# Side-chain swaps in a nanobody against a PIN domain protein

The target was a PIN domain protein from Actinomycetes.

Target sequence: MTQLPLFDTSALLAFIYEEPGADHVEQHLSDGGMISAVNWSELGQKILHQNLGWANISQQLKAVGLIVQPVTEEDAEVAALLWEAGDGLSIADRLCLSMGQRLGVPIITADKAWAKFPGVTVIR

Starting nanobody (VHH), numbered sequentially along the chain: QLQLVESGGGLVQAGGSLRLSCTASGSYYYMGWFRQGPGKEREFVAVIRVSTGKTYYVDSVKGRFTISRDNAKNTLYLQMNSLKSEDTAVYYCAAYEGLSGAGAYWGKGTRVTVSS

Computed backbone of the complex, before any changes:
């Protein structure tokens, strides 16, 4: 049984903008997927900043099957353990990685720097 | 060039039904319906992912509207039941490959007016 993947913000932006890797994101989304509430907020902020119609984009993503997942205390604690000076990972990045580990699901990203983490697919 | 032509709009009483049609001249990943109510932005209503036939709806229309496609006629339908005054809008057929809407094709729209 295929579990639903967890997307970071970069993967969904690649899909929304038809960037390289968009077809791979679409393939993963065909049966639905997950995003942390923190990455959802980051995505929304970027779309609102670009004036691209967040209401319609968000409704379509949810309609296809994207599920926004709450961040837990456990996710926050693991994200703190993942912090390393100079690694360039935001709190949103570390929460996404933490959530993927807790849920035992693949993580889909467009950020090549994540390739070093287990369970991560880079869509480039 | 993809061409989309809608029909089936009109005036209907609340609680009534209408069926919208959209004839398309080509193939694309998504076909769907959007609507624009008075003073509102155009909003998503329903979509089919063509390759799988899976259908998706905005929550406000789930259970009342049904999108379907006749592949032989290359025609998209929206069956609208239990219509409410808030469903009053111009309904647009759309064909697109990505959610930004860049490069999407749109019909001219068909007006649906629901009187209470």
């Amino acid at each position: 049984m295929t579990q639903l993947p967890l997307f970071d913000t970069s993967a969904l932006l690649a899909f929304i903008y038809e960037e390289p890797g968009a077809d791979h994101v679409e393939q993963h989304l065909s049966d639905g997927g997950m995003i942390s509430a923190v990455n959802w907020s980051e995505l929304g902020q970027k779309i609102l900043h670009q004036n691209l119609g967040w209401a319609n984009i968000s409704q379509q993503l949810k309609a296809v099957g994207l599920i926004v997942q709450p961040v837990t205390e456990e996710d926050a604690e693991v994200a703190a353990l993942l912090w390393e000076a100079g690694d360039g990972l935001s709190i949103a990045d570390r929460l996404c990685l933490s959530m993927g580990q807790r849920l035992g699901v693949p993580i889909i990203t467009a950020d090549k720097a994540w390739a070093k983490f287990p369970g991560v697919t880079v869509i480039r | 060039q993809l061409q989309l032509v809608e029909s089936g709009g009109g005036l209907v009483q609340a609680g009534g039904s209408l069926r919208l049609s959209c004839t398309a001249s080509g193939s694309y990943y998504y076909m769907g319906w959007f609507r624009q109510g008075p003073g509102k932005e155009r909003e998503f209503v329903a979509v089919i992912r063509v390759s799988t036939g899976k259908t998706y709806y905005v929550d406000s229309v789930k259970g009342r509207f049904t999108i379907s496609r006749d592949n032989a006629k290359n025609t998209l339908y929206l069956q609208m039941n239990s219509l409410k005054s808030e469903d009053t809008a111009v309904y647009y057929c759309a064909a697109y490959e990505g959610l930004s809407g860049a490069g999407a094709y749109w019909g001219k729209g068909t007006r649906v007016t629901v009187s209470s």

None of these binders was made or assayed, so all structures and outcomes are computed predictions.

## 1. Candidate p.Lys54Arg

The predicted reading of p.Lys54Arg was a gain in affinity. The binder's Lys54 had only grazed target Ser30, whereas arginine lay against Glu26 on the same target helix. Its broad, positively charged end plausibly suited this acidic surface, although no salt bridge appeared at this stage. The candidate became the parent, the design on which further swaps were made.

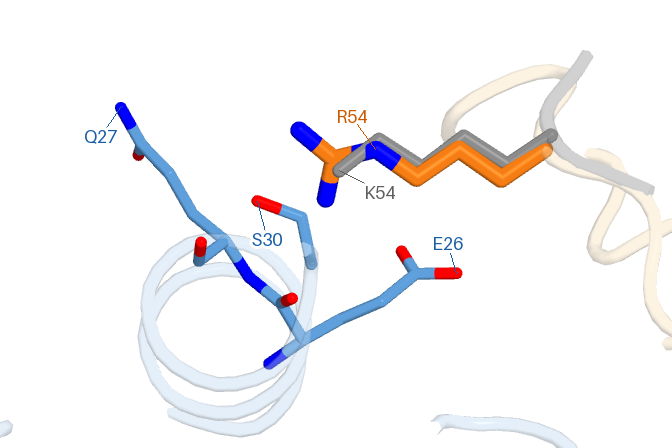
The p.Lys54Arg swap near target Glu26, Gln27 and Ser30, with the old binder overlaid on the new pose (old side chain gray, new orange, target residues blue). In every panel, a dashed line is a polar contact in that particular model; the discussion ignores those that don't recur across predictions.

## 2. Candidate p.Tyr56Met/p.Tyr96His

Variant p.Tyr56Met/p.Tyr96His led to a large loss in predicted affinity. In the parent, Tyr56 hydrogen-bonded to target Glu26 and rested against target Ala63 and Val64, while binder Tyr96 hydrogen-bonded to target Gln60. The candidate could not be placed reliably on the target. Methionine lacks tyrosine's ring and hydroxyl, and histidine has a shorter reach, so either swap could have been responsible. The parent was kept.

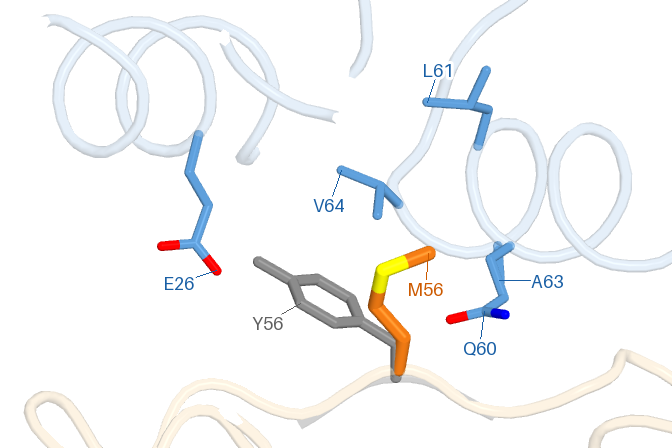
The p.Tyr56Met swap, overlaid on the parent's pose near target Glu26, Ala63 and Val64.

## 3. Candidate p.Arg54Tyr/p.Leu99Ile

Introduced into the binder, p.Arg54Tyr/p.Leu99Ile severely compromised the computed affinity. The parent's Arg54 met target Glu26, and its Leu99 nestled among target Ile16, Gln60 and Leu61, with a main-chain hydrogen bond to Ile16. No dependable complex emerged for the candidate. Branching close to the backbone at position 99 may have interfered, but its effect could not be separated from the lost charge at position 54. Neither swap was retained.

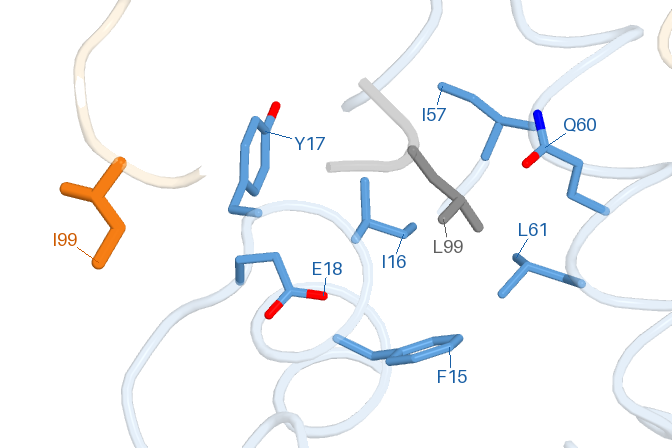
The p.Leu99Ile swap, overlaid on the parent's pose near target Ile16, Gln60 and Leu61.

## 4. Candidate p.Gly98Ser

The modelled interaction with the target benefited greatly from p.Gly98Ser. Binder Gly98 had made only glancing contact with target Ile16 and Glu18. Serine hydrogen-bonded to the backbone of target Ile16 and fitted against Tyr17 and Glu18, where a helix gives way to a loop. This small polar anchor apparently outweighed the loss of contact between binder Leu99 and target Leu61. The candidate became the parent.

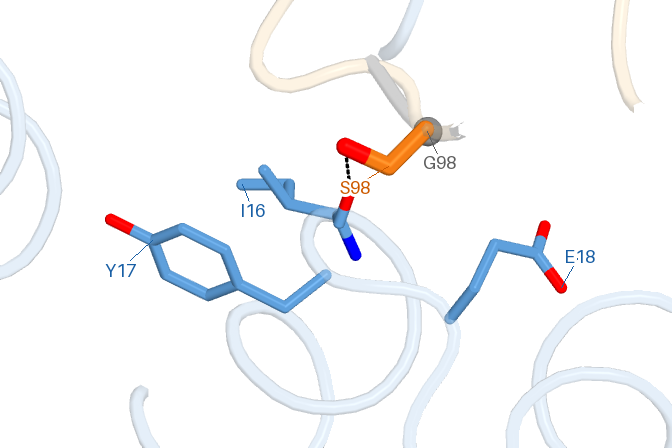
The p.Gly98Ser swap beside target Ile16, Tyr17 and Glu18.

## 5. Candidate p.Arg49His

It appeared that p.Arg49His left predicted affinity far lower. Binder Arg49 had leaned on target Phe15 and formed salt bridges with Glu18, Asp23 and Glu26. Histidine, shorter and mostly neutral, offered only a hydrogen bond to Glu26 and probably could not satisfy this acidic cluster. Elsewhere, binder Arg54 gained a hydrogen bond to target Ser30, but binder Tyr30, Phe44 and Thr52 each gave up contacts. The parent stood.

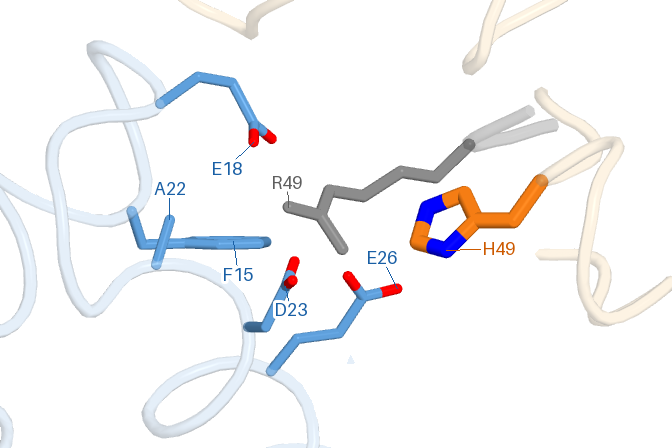
The p.Arg49His swap among target Phe15, Glu18, Asp23 and Glu26.

## 6. Candidate p.Arg54His

For p.Arg54His, the prediction was no real difference in affinity. Binder Arg54, which by now formed a salt bridge with target Glu26, gave way to a histidine that touched and hydrogen-bonded to the same residue. One polar interaction seemed able to stand in for another here. The parent kept its arginine.

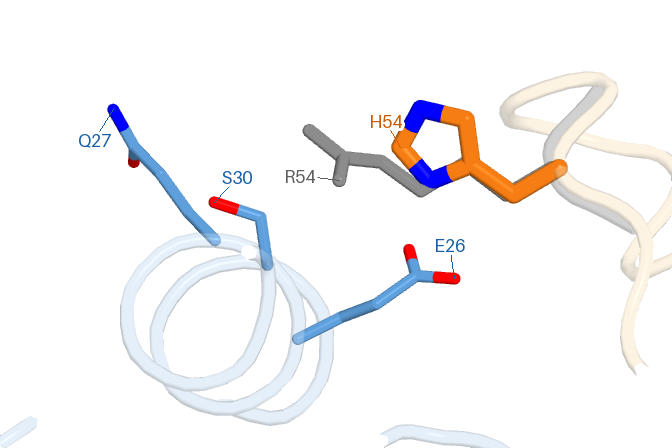
The p.Arg54His swap near target Glu26, Gln27 and Ser30.

## 7. Candidate p.Tyr30Lys/p.Ser100Asn

Variant p.Tyr30Lys/p.Ser100Asn brought a steep fall in predicted affinity. Binder Tyr30 had lain against target Glu18 and hydrogen-bonded to it, while binder Ser100 touched target Tyr17 and paired its backbone with that of Ile16. The candidate's binding geometry was too uncertain to interpret, and neither swap could be blamed alone. Both were dropped.

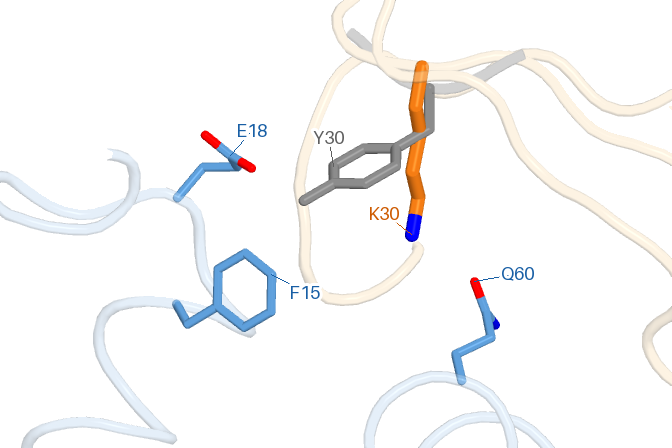
The p.Tyr30Lys swap, overlaid on the parent's pose near target Phe15, Glu18 and Gln60.

## 8. Candidate p.Tyr30Arg

Placed in the binder, p.Tyr30Arg gave a much poorer computed affinity. Arginine stayed against target Glu18 and replaced tyrosine's hydrogen bond with a salt bridge, while binder Arg54 lost its salt bridge to target Glu26. Matching the target's charge was apparently no substitute for the shape and hydroxyl of tyrosine. The parent was unchanged.

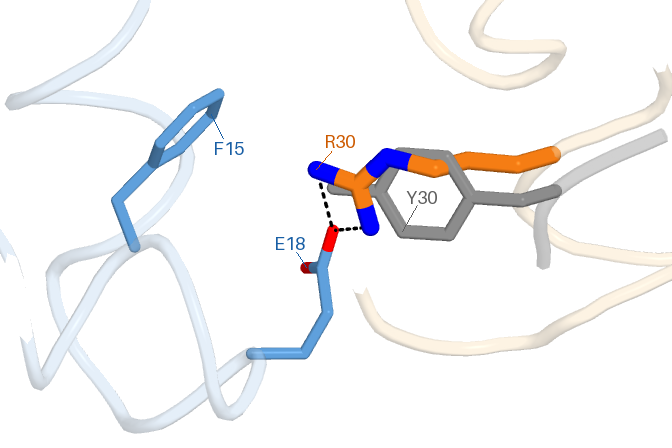
The p.Tyr30Arg swap beside target Phe15 and Glu18.

## 9. Candidate p.Tyr30Phe/p.Tyr56Phe

The modelled interaction between the target and the p.Tyr30Phe/p.Tyr56Phe variant suffered badly. Without their hydroxyls, binder positions 30 and 56 lost their hydrogen bonds to target Glu18 and Glu26, respectively. Phe30 still touched target Glu18, but Phe56 retained only target Val64. Other contacts shifted, with binder Phe34 and Tyr96 reaching target Leu52 and binder Arg49 leaving target Phe15. At least one hydroxyl therefore seemed important, and both tyrosines stayed.

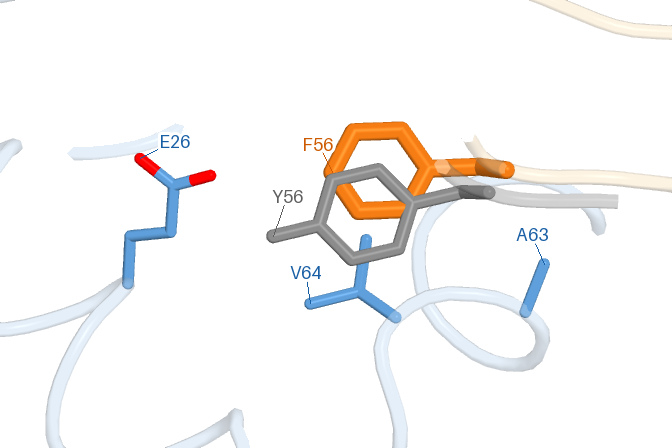
The p.Tyr56Phe swap near target Glu26, Ala63 and Val64.

## 10. Candidate p.Ser98Gly/p.Ser100Ile

It seemed that p.Ser98Gly/p.Ser100Ile left the expected affinity much lower. Both parental serines had touched target Tyr17 and bonded to the Ile16 backbone. The candidate had no trustworthy placement. Glycine necessarily removed a hydroxyl, and bulky isoleucine may have crowded the binder's loop, but their contributions were unresolved. The parent was retained.

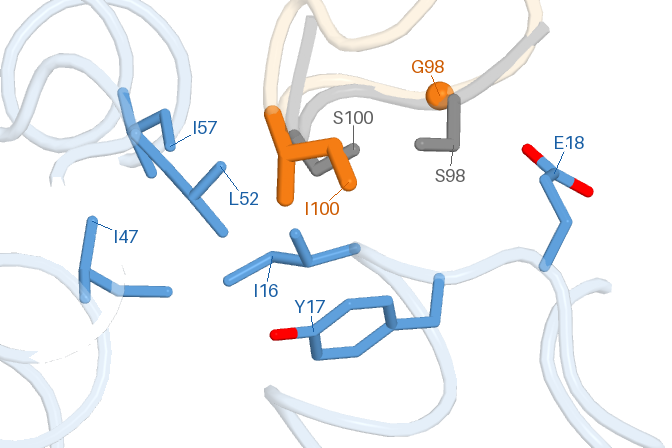
The p.Ser98Gly/p.Ser100Ile swaps near target Ile16, Tyr17, Glu18 and Leu52.

## 11. Candidate p.Ser98Met

The computed verdict on p.Ser98Met was a large loss in affinity. Methionine still reached target Tyr17 but lacked serine's contact with Glu18 and its hydrogen bond to Ile16. Binder Ser100 also lost its backbone bond to target Ile16, and binder Arg54 its salt bridge to target Glu26. A long nonpolar side chain probably disturbed the close approach of the backbones. Ser98 remained.

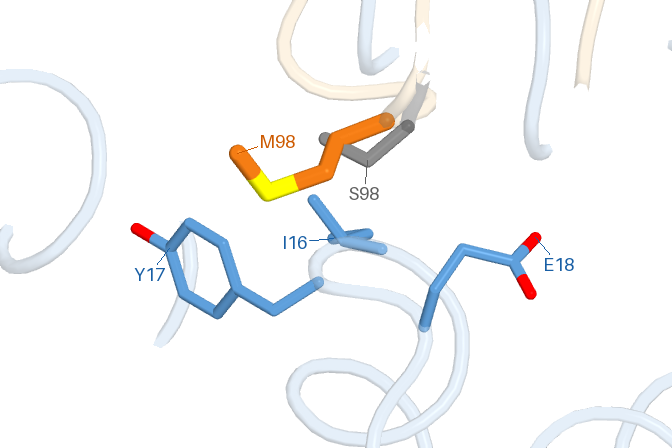
The p.Ser98Met swap beside target Ile16, Tyr17 and Glu18.

## 12. Candidate p.Tyr29Lys/p.Ala102Ile

Variant p.Tyr29Lys/p.Ala102Ile yielded a gain in predicted affinity. Binder Lys29 preserved tyrosine's contact with target Glu18 and added a salt bridge. At binder position 102, where alanine had no consistent partner, isoleucine reached Leu52 in a target loop. The charge pairing, the hydrophobic contact or both could have helped. The candidate became the parent.

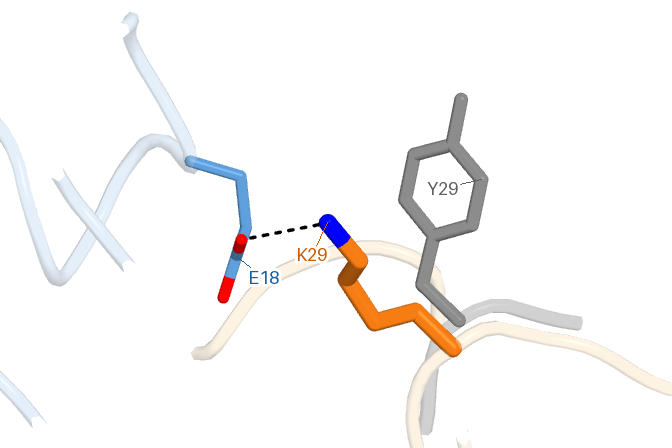
The p.Tyr29Lys swap beside target Glu18.

## 13. Candidate p.Lys29Tyr/p.Ser100Val

Built into the binder, p.Lys29Tyr/p.Ser100Val sharply reduced the modelled affinity. Tyr29 kept contact with target Glu18 but forfeited the salt bridge. Binder Val100 touched target Ile16, Tyr17 and Leu52, yet lacked serine's main-chain bond to Ile16. The wider nonpolar contact apparently did not repay the polar losses, though neither swap was isolated. The parent was kept.

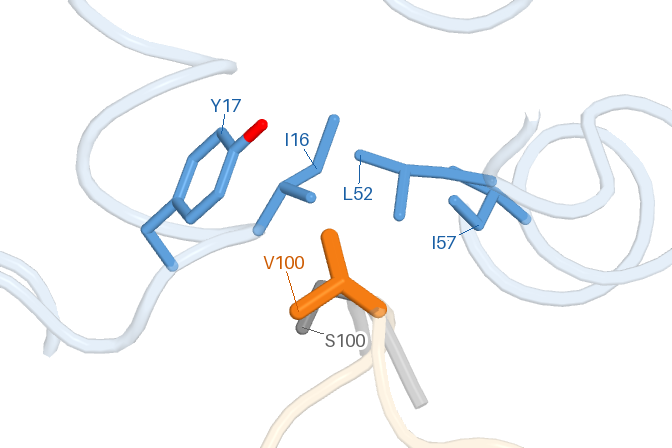
The p.Ser100Val swap among target Ile16, Tyr17, Leu52 and Ile57.

## 14. Candidate p.Tyr30Val

The predicted interaction with the target suffered heavily under p.Tyr30Val. The parent's Tyr30 hydrogen-bonded to target Glu18, whereas the candidate settled into no convincing arrangement. Valine has neither the reach nor a polar group for that bond. Together with the arginine result, this suggested a specific preference for tyrosine, which was retained.

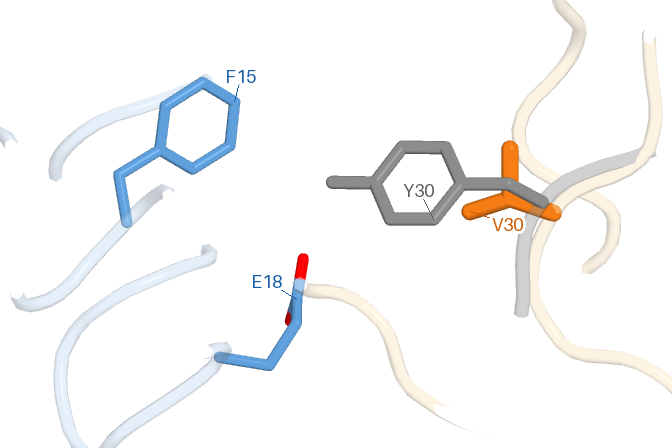
The p.Tyr30Val swap, overlaid on the parent's pose near target Phe15 and Glu18.

## 15. Candidate p.Tyr28Leu/p.Glu97Pro

It appeared that p.Tyr28Leu/p.Glu97Pro left computed affinity higher. Binder position 28 had no lasting target contact before or after, position 97 only brushed target Glu18 in either form, and binder Arg54 lost its salt bridge to target Glu26. The contacts thus did not explain the gain. Proline might have stiffened the loop or relieved repulsion from Glu18, but Leu28 could also have contributed. The candidate became the parent.

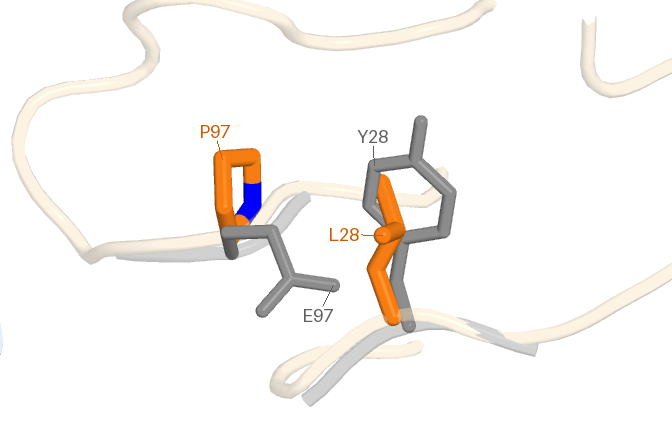
The p.Tyr28Leu/p.Glu97Pro swaps, with no target residue near enough to be drawn.

## 16. Candidate p.Arg54Lys

The predicted reading of p.Arg54Lys was essentially unchanged affinity. Both side chains lay against target Glu26 and Ser30 and hydrogen-bonded to the latter. Arginine's earlier advantage over lysine therefore seemed to depend on the surrounding design. The parent continued with Arg54.

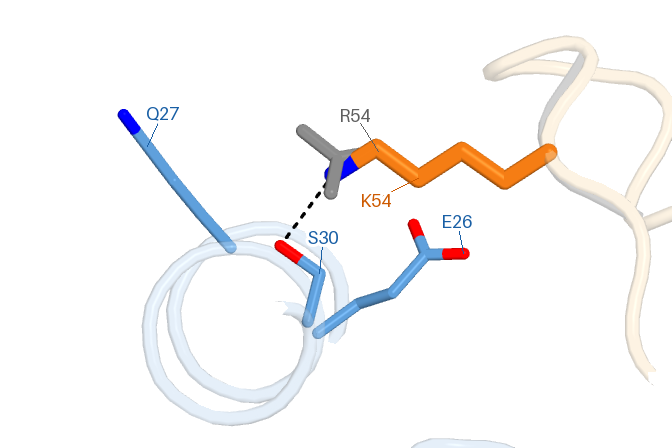
The p.Arg54Lys swap near target Glu26, Gln27 and Ser30.

## 17. Candidate p.Ser98Gly

Variant p.Ser98Gly produced a loss in predicted affinity. Glycine gave up serine's hydrogen bond to target Ile16 and its fit against Tyr17, merely skimming Ile16 and Glu18. Binder Lys29 gained a salt bridge to target Asp23, and binder Leu99 regained target Leu61, apparently without making up the difference. The parent stood.

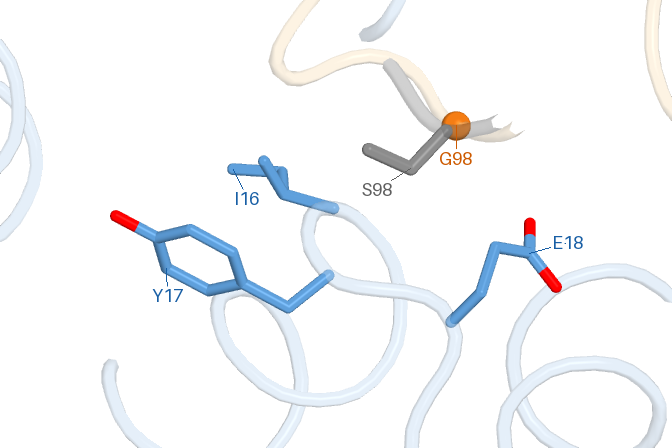
The p.Ser98Gly swap beside target Ile16, Tyr17 and Glu18.

## The resulting design and the target's preferences

Candidate 15 was the best design overall, with predicted binding far better than that of the starting nanobody. It carried p.Tyr28Leu/p.Tyr29Lys/p.Lys54Arg/p.Glu97Pro/p.Gly98Ser/p.Ala102Ile.

Final sequence: QLQLVESGGGLVQAGGSLRLSCTASGSLKYMGWFRQGPGKEREFVAVIRVSTGRTYYVDSVKGRFTISRDNAKNTLYLQMNSLKSEDTAVYYCAAYPSLSGIGAYWGKGTRVTVSS

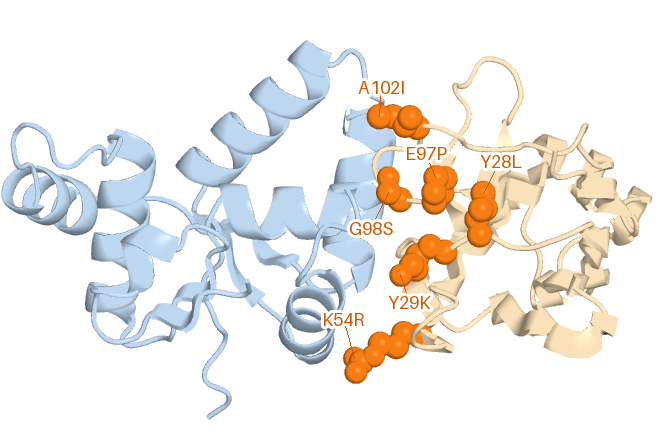
The whole final complex, with the target pale blue, the binder pale orange and side chains that differ from the start as orange spheres.

The predictions favored a binder that met the target's acidic Glu18, Asp23 and Glu26 with well-placed charges and hydroxyls: arginine at position 49, tyrosine at 30 and probably tyrosine at 56. Binder position 54 was more tolerant, with histidine or lysine matching arginine in later parents.

Around target Ile16 and Tyr17, they favored a small hydrogen-bonding serine at binder position 98, alongside the backbone bonds of Leu99 and Ser100. On the target helix spanning Asn56 to Val64, binder Phe44, Tyr56 and Tyr96 supplied aromatic contacts. Binder Lys29 with Ile102, and Leu28 with Pro97, were supported only as pairs.

The predictions argued against histidine at binder position 49, arginine or valine at 30, and glycine or methionine at 98. Every candidate that altered position 56, 96, 99 or 100 also fared poorly, though always with a second swap present. Where a new salt bridge or wider nonpolar contact came at the cost of a hydrogen bond to target Glu18 or Ile16, predicted affinity fell.